The target is the archaeal UPF0237 protein NAS2_0015, or possibly one domain of it: MGDEDKAVIMVMGADRIGIVAGIAEALAEDNVNIVDLASTKMSDLFVMVLLADLSSAKEDISSLKSRLEARGRELGVQVVTYHYNIFKVMHKV

The starting binder is a nanobody (VHH): QVQLVESGGALVQPGGSLRLSCAASGFTYPIALMRWYRQAPGKEREWVAGMSVRTGRISYEDSVKGRFTISRDDARNTVYLQMNSLKPEDTAVYYCNVISSSQYWGQGTQVTVSS

Folding the sequences together gives this model.
């Protein structure tokens, strides 16, 4: 299980309360482990990045992306999901 | 303000049992997940068990299934790890981990399983 089984999930929006719980539980329900998480708040803006392990996930990344986007809309935030390898390439430039 | 305090680590013989505790305090945002990790000498920290606070969903790493049980006491805001049938390979520092507004770690408690 290398980097091929990981995703980077970005969460951005104005409301902090309930956002982390909602996203984290959606991942846990799909058997997706949170490897690491960092978040910051600047005034009313909330930004969070999660590194997720998909090796035991119940659904594929495309289905996960759709479900997280829908959950994000319920929470009032934008959720963007990428395969981890995309970010490995970016750091070389 | 946020504090995670682990306790209960000890030296035990193979086949023995221990109960670890993690007392959580100072959280102003809802806790989403409460988890246990461990780190053996010379190895990376690994996930052991976790639970979702809202739904009660529980999951375990394969090597501890049937031997370890995670539970929570809402009244004391405390999560437990009951460890039975302990093996030498369970020797590690055990860490409490909480997902809330961010990720939080305790300082760890040492578990040593040796004859």
């Amino acid at each position: 299980m290398g980097d091929e089984d990981k995703a980077v999930i970005m969460v951005m929006g104005a409301d902090r309360i309930g956002i982390v719980a909602g996203i984290a539980e959606a991942l846990a329900e799909d058997n997706v482990n949170i490897v690491d998480l960092a978040s910051t708040k600047m005034s009313d803006l909330f930004v969070m990045v999660l590194l997720a392990d998909l090796s035991s996930a119940k659904e594929d990344i495309s289905s996960l992306k759709s479900r997280l986007e829908a959950r994000g809309r319920e929470l009032g935030v934008q959720v963007v999901t990428y395969h981890y390898n995309i970010f490995k390439v970016m750091h070389k430039v | 303000q946020v504090q995670l305090v682990e306790s209960g680590g000890a030296l035990v013989q193979p086949g023995g049992s221990l109960r670890l505790s993690c007392a959580a305090s100072g959280f102003t945002y809802p806790i989403a997940l409460m988890r246990w990790y461990r780190q053996a000498p010379g190895k990376e920290r690994e996930w052991v068990a976790g639970m979702s606070v809202r739904t009660g969903r529980i999951s375990y790493e394969d090597s501890v299934k049937g031997r370890f049980t995670i539970s929570r006491d809402d009244a004391r805001n405390t999560v437990y790890l009951q460890m039975n049938s302990l093996k030498p390979e369970d020797t590690a520092v055990y860490y409490c981990n909480v997902i809330s507004s961010s990720q939080y770690w305790g300082q760890g408690t040492q578990v040593t399983v040796s004859s």

The site spans a target helix and the neighbouring strand from Asn33 to Ser39. The target helix offers small nonpolar residues (Val20, Ala21, Ala24, Ala28) beside the acidic Glu25 and Glu29. At the start, binder Ala32 and Leu33 rest on this helix, binder Arg54 pairs with target Glu25, and binder Arg35, Tyr37 and CDR3 meet the strand.

Structures and outcomes alike come from computation, with no assay behind them. Numbering is sequential along each chain rather than by an antibody scheme, and residues below belong to the binder unless marked as the target's. Each mutant is made from, and compared with, the best design so far, called the reference.

What do T55I in CDR2 and S102R in CDR3 do? They are predicted to be beneficial, and both enter the reference. Thr55 only grazes target Glu25, whereas the larger Ile55 lies against target Glu29, plausibly along its carbon stem. Position 102 trades faint contact with target Leu37 and Ser39 for faint contact with target Val20. Ser52 loses its hydrogen bond to target Glu25 and Ile99 its packing on target Leu37, so the contacts do not fully explain the gain.

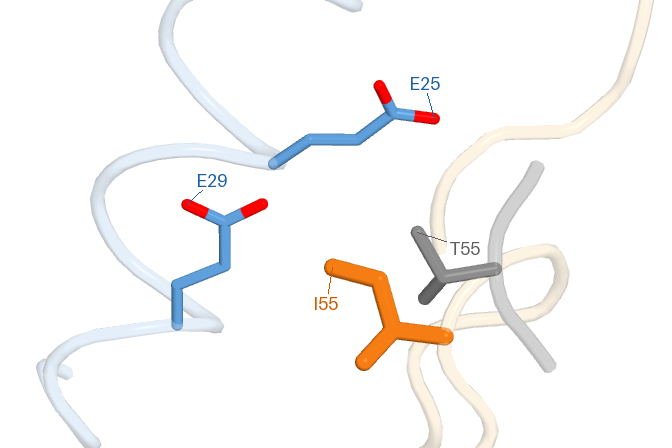
T55I is shown with target Glu25 and Glu29, with the old side chain gray, the new one orange and target residues blue. Only one of the repeated predictions is pictured each time, with dashes for its possible hydrogen bonds; a bond that most other predictions lack is treated as absent in the text.

How does a mutant with Y29G in CDR1 and S101P in CDR3 fare? It scores far below the reference and cannot be placed reliably on the target, leaving its new contacts unknown. Glycine removes the ring that covers target Ile17, Gly18 and Ala21, while proline restricts the backbone near target Val20. Either could be responsible.

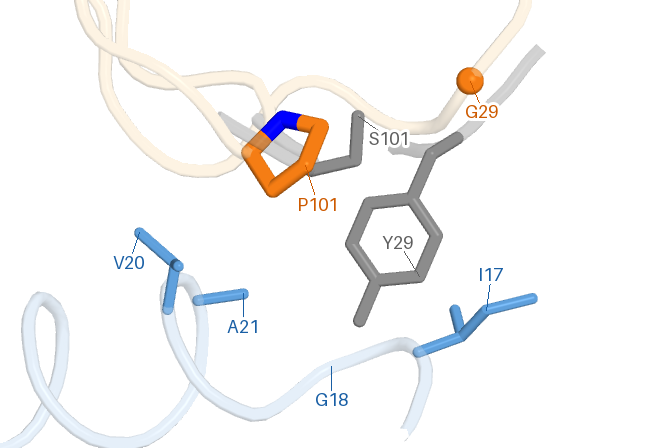
Y29G and S101P appear with target Ile17, Gly18, Val20 and Ala21.

What follows from Y29H, L33F, S100G and R102S? The set is predicted to be strongly deleterious, with no dependable pose. Histidine offers a smaller, more polar ring than Tyr29, and phenylalanine may crowd target Ala24, where Leu33 sits. Ser100 and Arg102 only skim the helix, though replacing them could reshape CDR3.

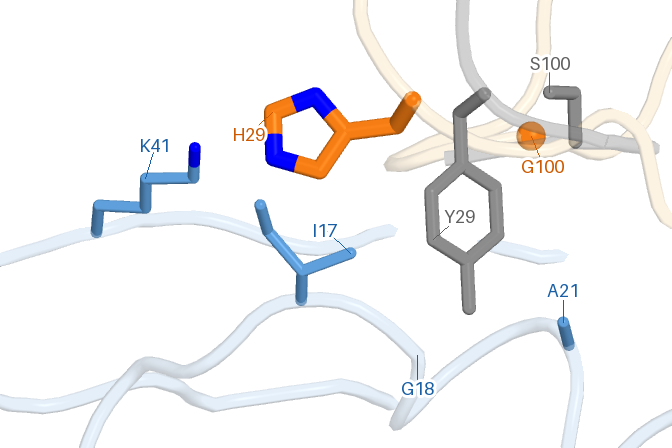
Y29H and S100G are drawn with target Ile17, Gly18, Ala21 and Lys41.

Where do Y29E and R54I leave the complex? They are predicted to destabilize it greatly, and its arrangement becomes uncertain. Isoleucine cannot make the salt bridges from Arg54 in CDR2 to target Glu25 and Glu29, and glutamate brings charge to a nonpolar contact. Both seem ill suited to this helix.

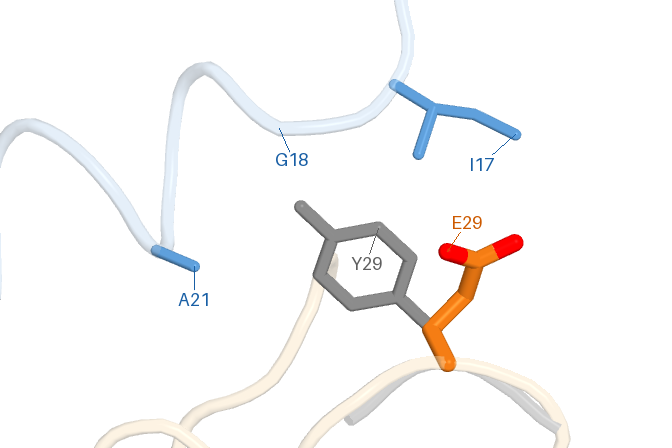
Y29E is overlaid on the reference pose beside target Ile17, Gly18 and Ala21.

How do Y29T, A32K, R57Y and Q103V compare with the reference? The mutant scores far below it, without a trustworthy pose. Lysine may not fit where Ala32 nestles against target Ala21 and Glu25. Also removed are the Tyr29 ring and the hydrogen bonds from Arg57 and Gln103 to the target backbone at Ala28 and Leu37, respectively.

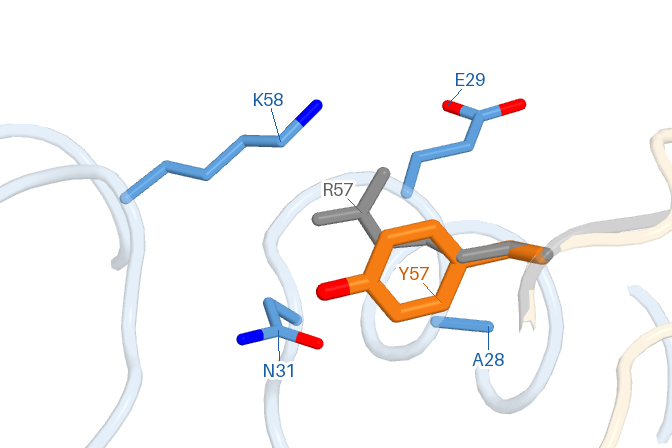
R57Y is overlaid on the reference pose near target Ala28, Glu29, Asn31 and Lys58.

What is the effect of S59T with S101G? The pair is predicted to be highly deleterious, and no clear pose emerges. The contacts offer little explanation, since Ser59 in CDR2 has no steady partner and Ser101 merely brushes target Val20. Glycine might make CDR3 too flexible.

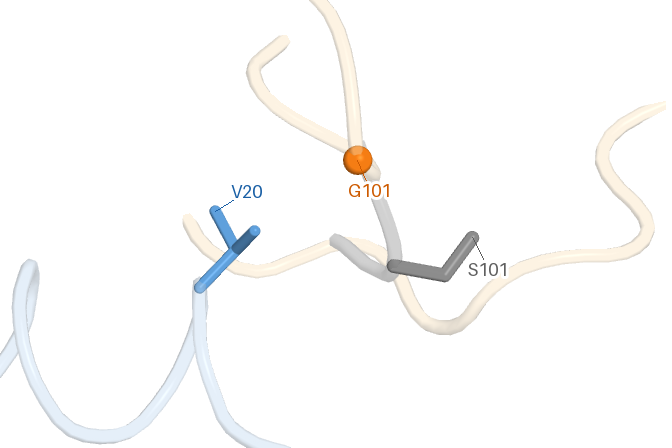
S101G is shown with target Val20.

What happens with Y29T, I55V, S59T and I99D? This mutant falls far below the reference, with its placement unresolved. Ile99 lies at the edge of target Val20, Ala24 and Leu37, a nonpolar patch unlikely to compensate an aspartate's charge. Shortening residues 29 and 55 may cost packing too.

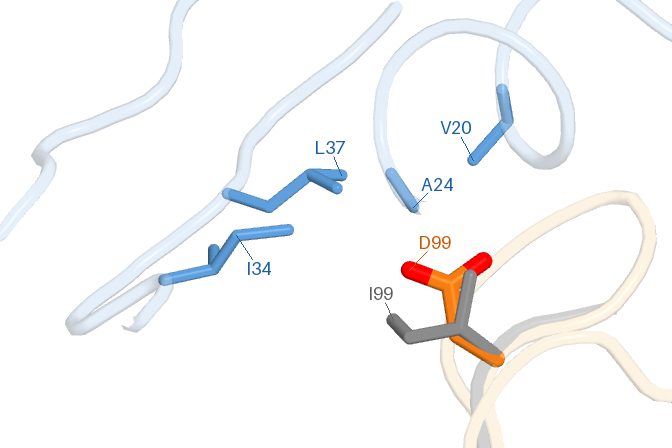
I99D is superimposed on the reference pose with target Val20, Ala24, Ile34 and Leu37.

Do A32S and S100F help or hurt? They are predicted to destabilize the complex severely, leaving no reliable pose. Both positions lie near target Ala21, where the close approach to the helix may not accommodate an added hydroxyl or a bulky ring.

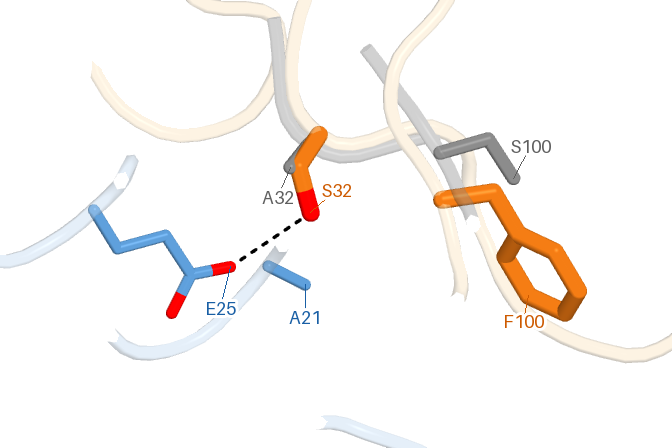
A32S and S100F appear beside target Ala21 and Glu25.

What about Y29K with Q103P? The predicted effect is strongly deleterious, and the new contacts cannot be read. Lysine substitutes a flexible, charged chain for the ring on target Ile17, Gly18 and Ala21. Proline cannot reproduce the Gln103 hydrogen bond to the backbone of target Leu37 and may distort CDR3.

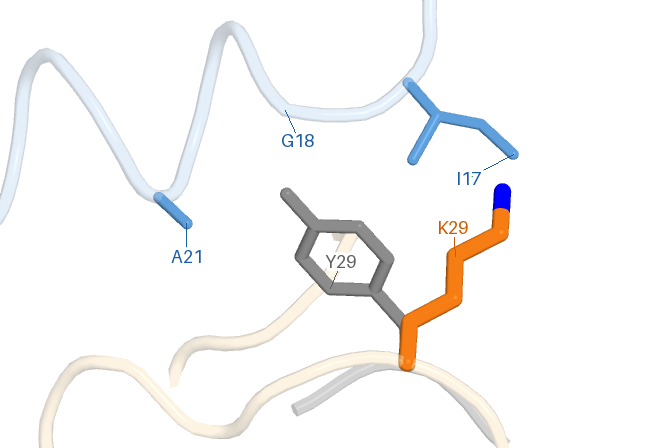
Y29K is laid over the reference pose with target Ile17, Gly18 and Ala21.

How does the complex respond to A32L and S52T? It scores far below the reference and lacks a convincing pose. Ser52 makes only glancing contact with target Ala28, so crowding of target Ala21 and Glu25 by leucine is the simpler explanation, although the pair does not isolate it.

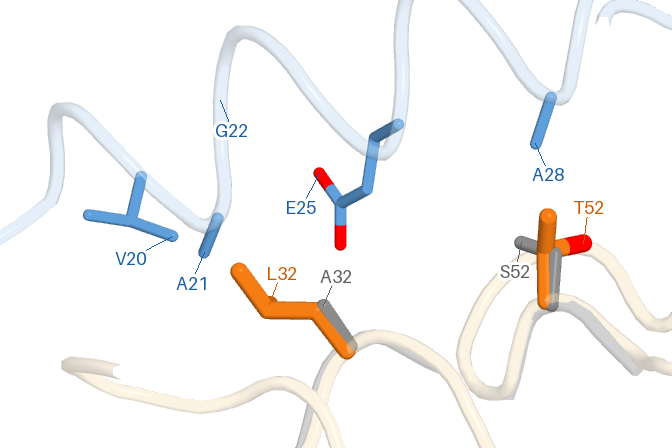
A32L and S52T are overlaid on the reference pose near target Val20, Ala21, Glu25 and Ala28.

What comes of A32H, R35K, R57T and S59Y? Together they are predicted to be very deleterious, with no settled placement. Histidine again enlarges position 32. Lysine keeps the charge of Arg35 but may miss its hydrogen bond to the backbone of target Ile34, and Thr57 is probably too short to reach target Ala28.

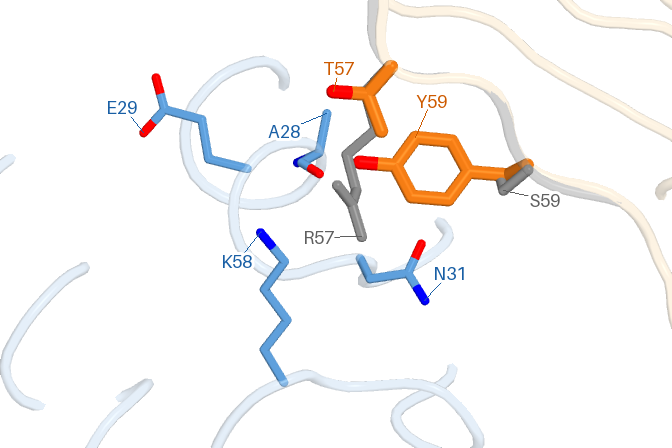
R57T and S59Y are superimposed on the reference pose with target Ala28, Glu29, Asn31 and Lys58.

How do A32G, R54L, I55L and S101A turn out? The mutant scores far below the reference, and its position on the target is unclear. Leu54 cannot form the salt bridges to target Glu25 and Glu29, a plausible cost, and Gly32 lacks the methyl group that meets target Ala21 and Glu25. The milder changes beside target Glu29 (position 55) and target Val20 (position 101) may also contribute.

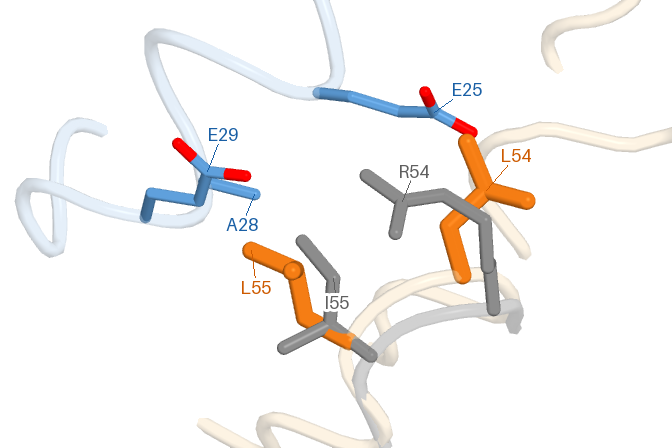
R54L and I55L are overlaid on the reference pose with target Glu25, Ala28 and Glu29.

Where does a mutant with S52L and Q103M rank? It scores above the reference and takes its place. Leu52 packs against target Ala24 and Glu25, whereas serine hardly reaches the helix. Met103 exchanges a hydrogen bond to the backbone of target Leu37 for packing along target Val35 and Asp36. Ile99 also settles onto target Ile34, while Leu33 leaves target Ala24. Broader nonpolar contact across helix and strand may explain the gain, but neither replacement can be credited alone.

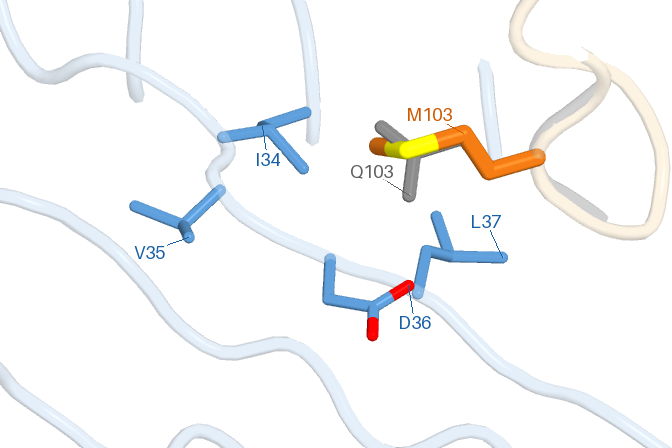
Q103M is shown with target Ile34, Val35, Asp36 and Leu37, with the earlier binder laid onto the new pose.

What do R35A, L52M, R54N and R57Q do to this reference? They are predicted to destabilize the complex sharply, and the pose becomes uncertain. Three arginines go at once: Arg35 bonds to target Asn33 and Ile34, Arg54 pairs with target Glu25, and Arg57 bonds to target Ala28. Losing these polar links may matter more than altering the packing at position 52.

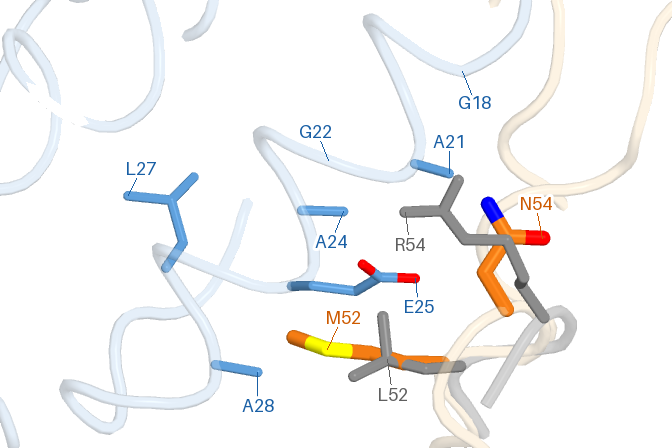
L52M and R54N are laid over the reference pose near target Ala21, Ala24, Glu25 and Ala28.

What results from L33M, I55K, I58T and S101D? They are predicted to stabilize the complex, and all four join the reference. Lys55 keeps isoleucine's contact with target Glu25 and adds a salt bridge to target Glu29. Met33 reaches target Ala24, whereas leucine only grazes target Ile34. Asp101 retains serine's backbone hydrogen bond to target Ser39 and adds one between the two backbones, while position 58 has no steady partner either way. Nearby, Arg102 now leans on target Leu37, Met103 pairs backbones with it, and Leu52 shifts from target Ala24 to Ala28. Charge matching and closer strand pairing plausibly both help.

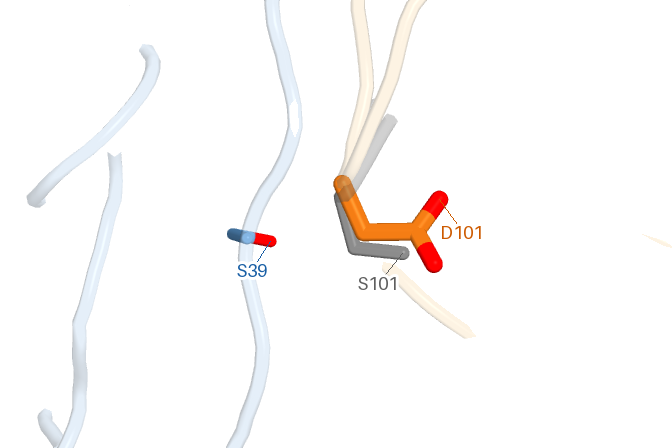
S101D is shown with target Ser39.

How do R35L and M103L fare? They are predicted to be strongly deleterious, leaving the pose in doubt. Leu35 cannot supply arginine's hydrogen bonds to target Asn33 and the backbone of target Ile34. Branched Leu103 may also follow target Ile34, Val35 and Asp36 less closely than methionine does.

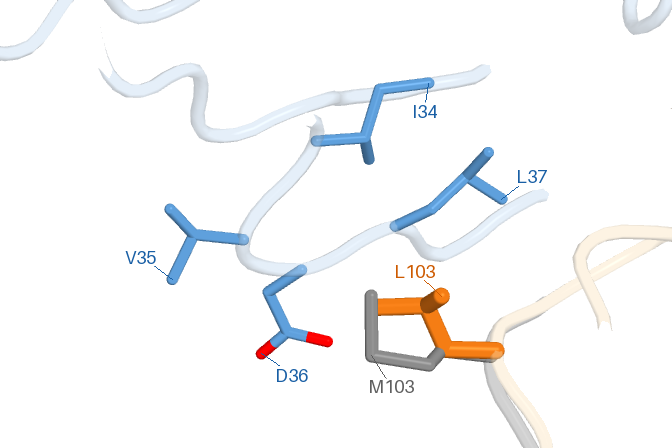
M103L appears with target Ile34, Val35, Asp36 and Leu37.

What is the outcome of R35F, R54K, D101E and R102I? The mutant scores far below the reference, with no credible placement. Phenylalanine again removes the Arg35 hydrogen bonds. Lys54 and Glu101 preserve charge but alter reach near target Glu25 and Ser39, and Ile102 may sit differently from arginine on target Leu37. Their effects cannot be separated.

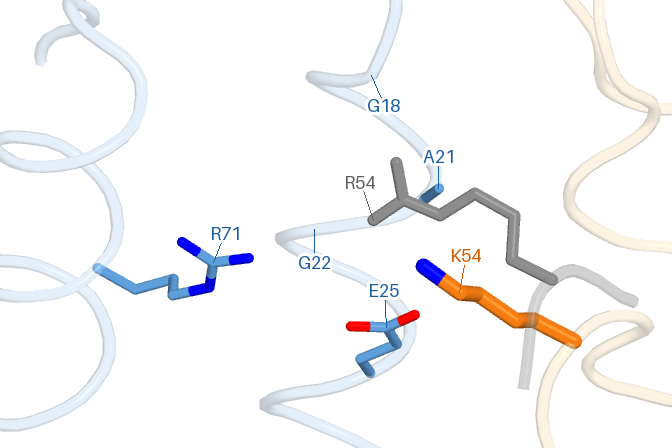
R54K is drawn with target Ala21, Glu25 and Arg71.

The best design overall carries L33M, S52L, T55K, I58T, S101D, S102R and Q103M. It scores far above the start, with a moderately confident predicted interface: QVQLVESGGALVQPGGSLRLSCAASGFTYPIAMMRWYRQAPGKEREWVAGMLVRKGRTSYEDSVKGRFTISRDDARNTVYLQMNSLKPEDTAVYYCNVISDRMYWGQGTQVTVSS

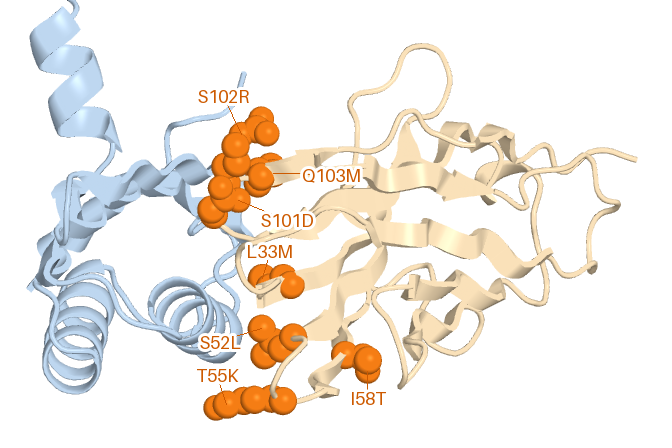
The whole final complex is shown with the target pale blue, the binder pale orange and the side chains that differ from the start as orange spheres.

The predictions favor a binder that covers the target helix with nonpolar side chains: aromatic Tyr29 on target Val20 and Phe46, small Ala32 on target Val20 and Ala21, Met33 on target Ala24, and Leu52 on target Glu25 and Ala28. Long, positive side chains at 54 and 55 complement target Glu25 and Glu29. Along the strand, they favor Arg35 for hydrogen bonds to target Asn33 and Ile34, long side chains that pack at 102 and 103, and backbone pairing from Asp101 and Met103 to target Ser39 and Leu37.

They disfavor replacing Tyr29, Ala32 or the arginines at 35, 54 and 57, putting an acid at 99, and introducing glycine or proline into CDR3. Since every mutant combines replacements, these preferences remain inferences for any single position.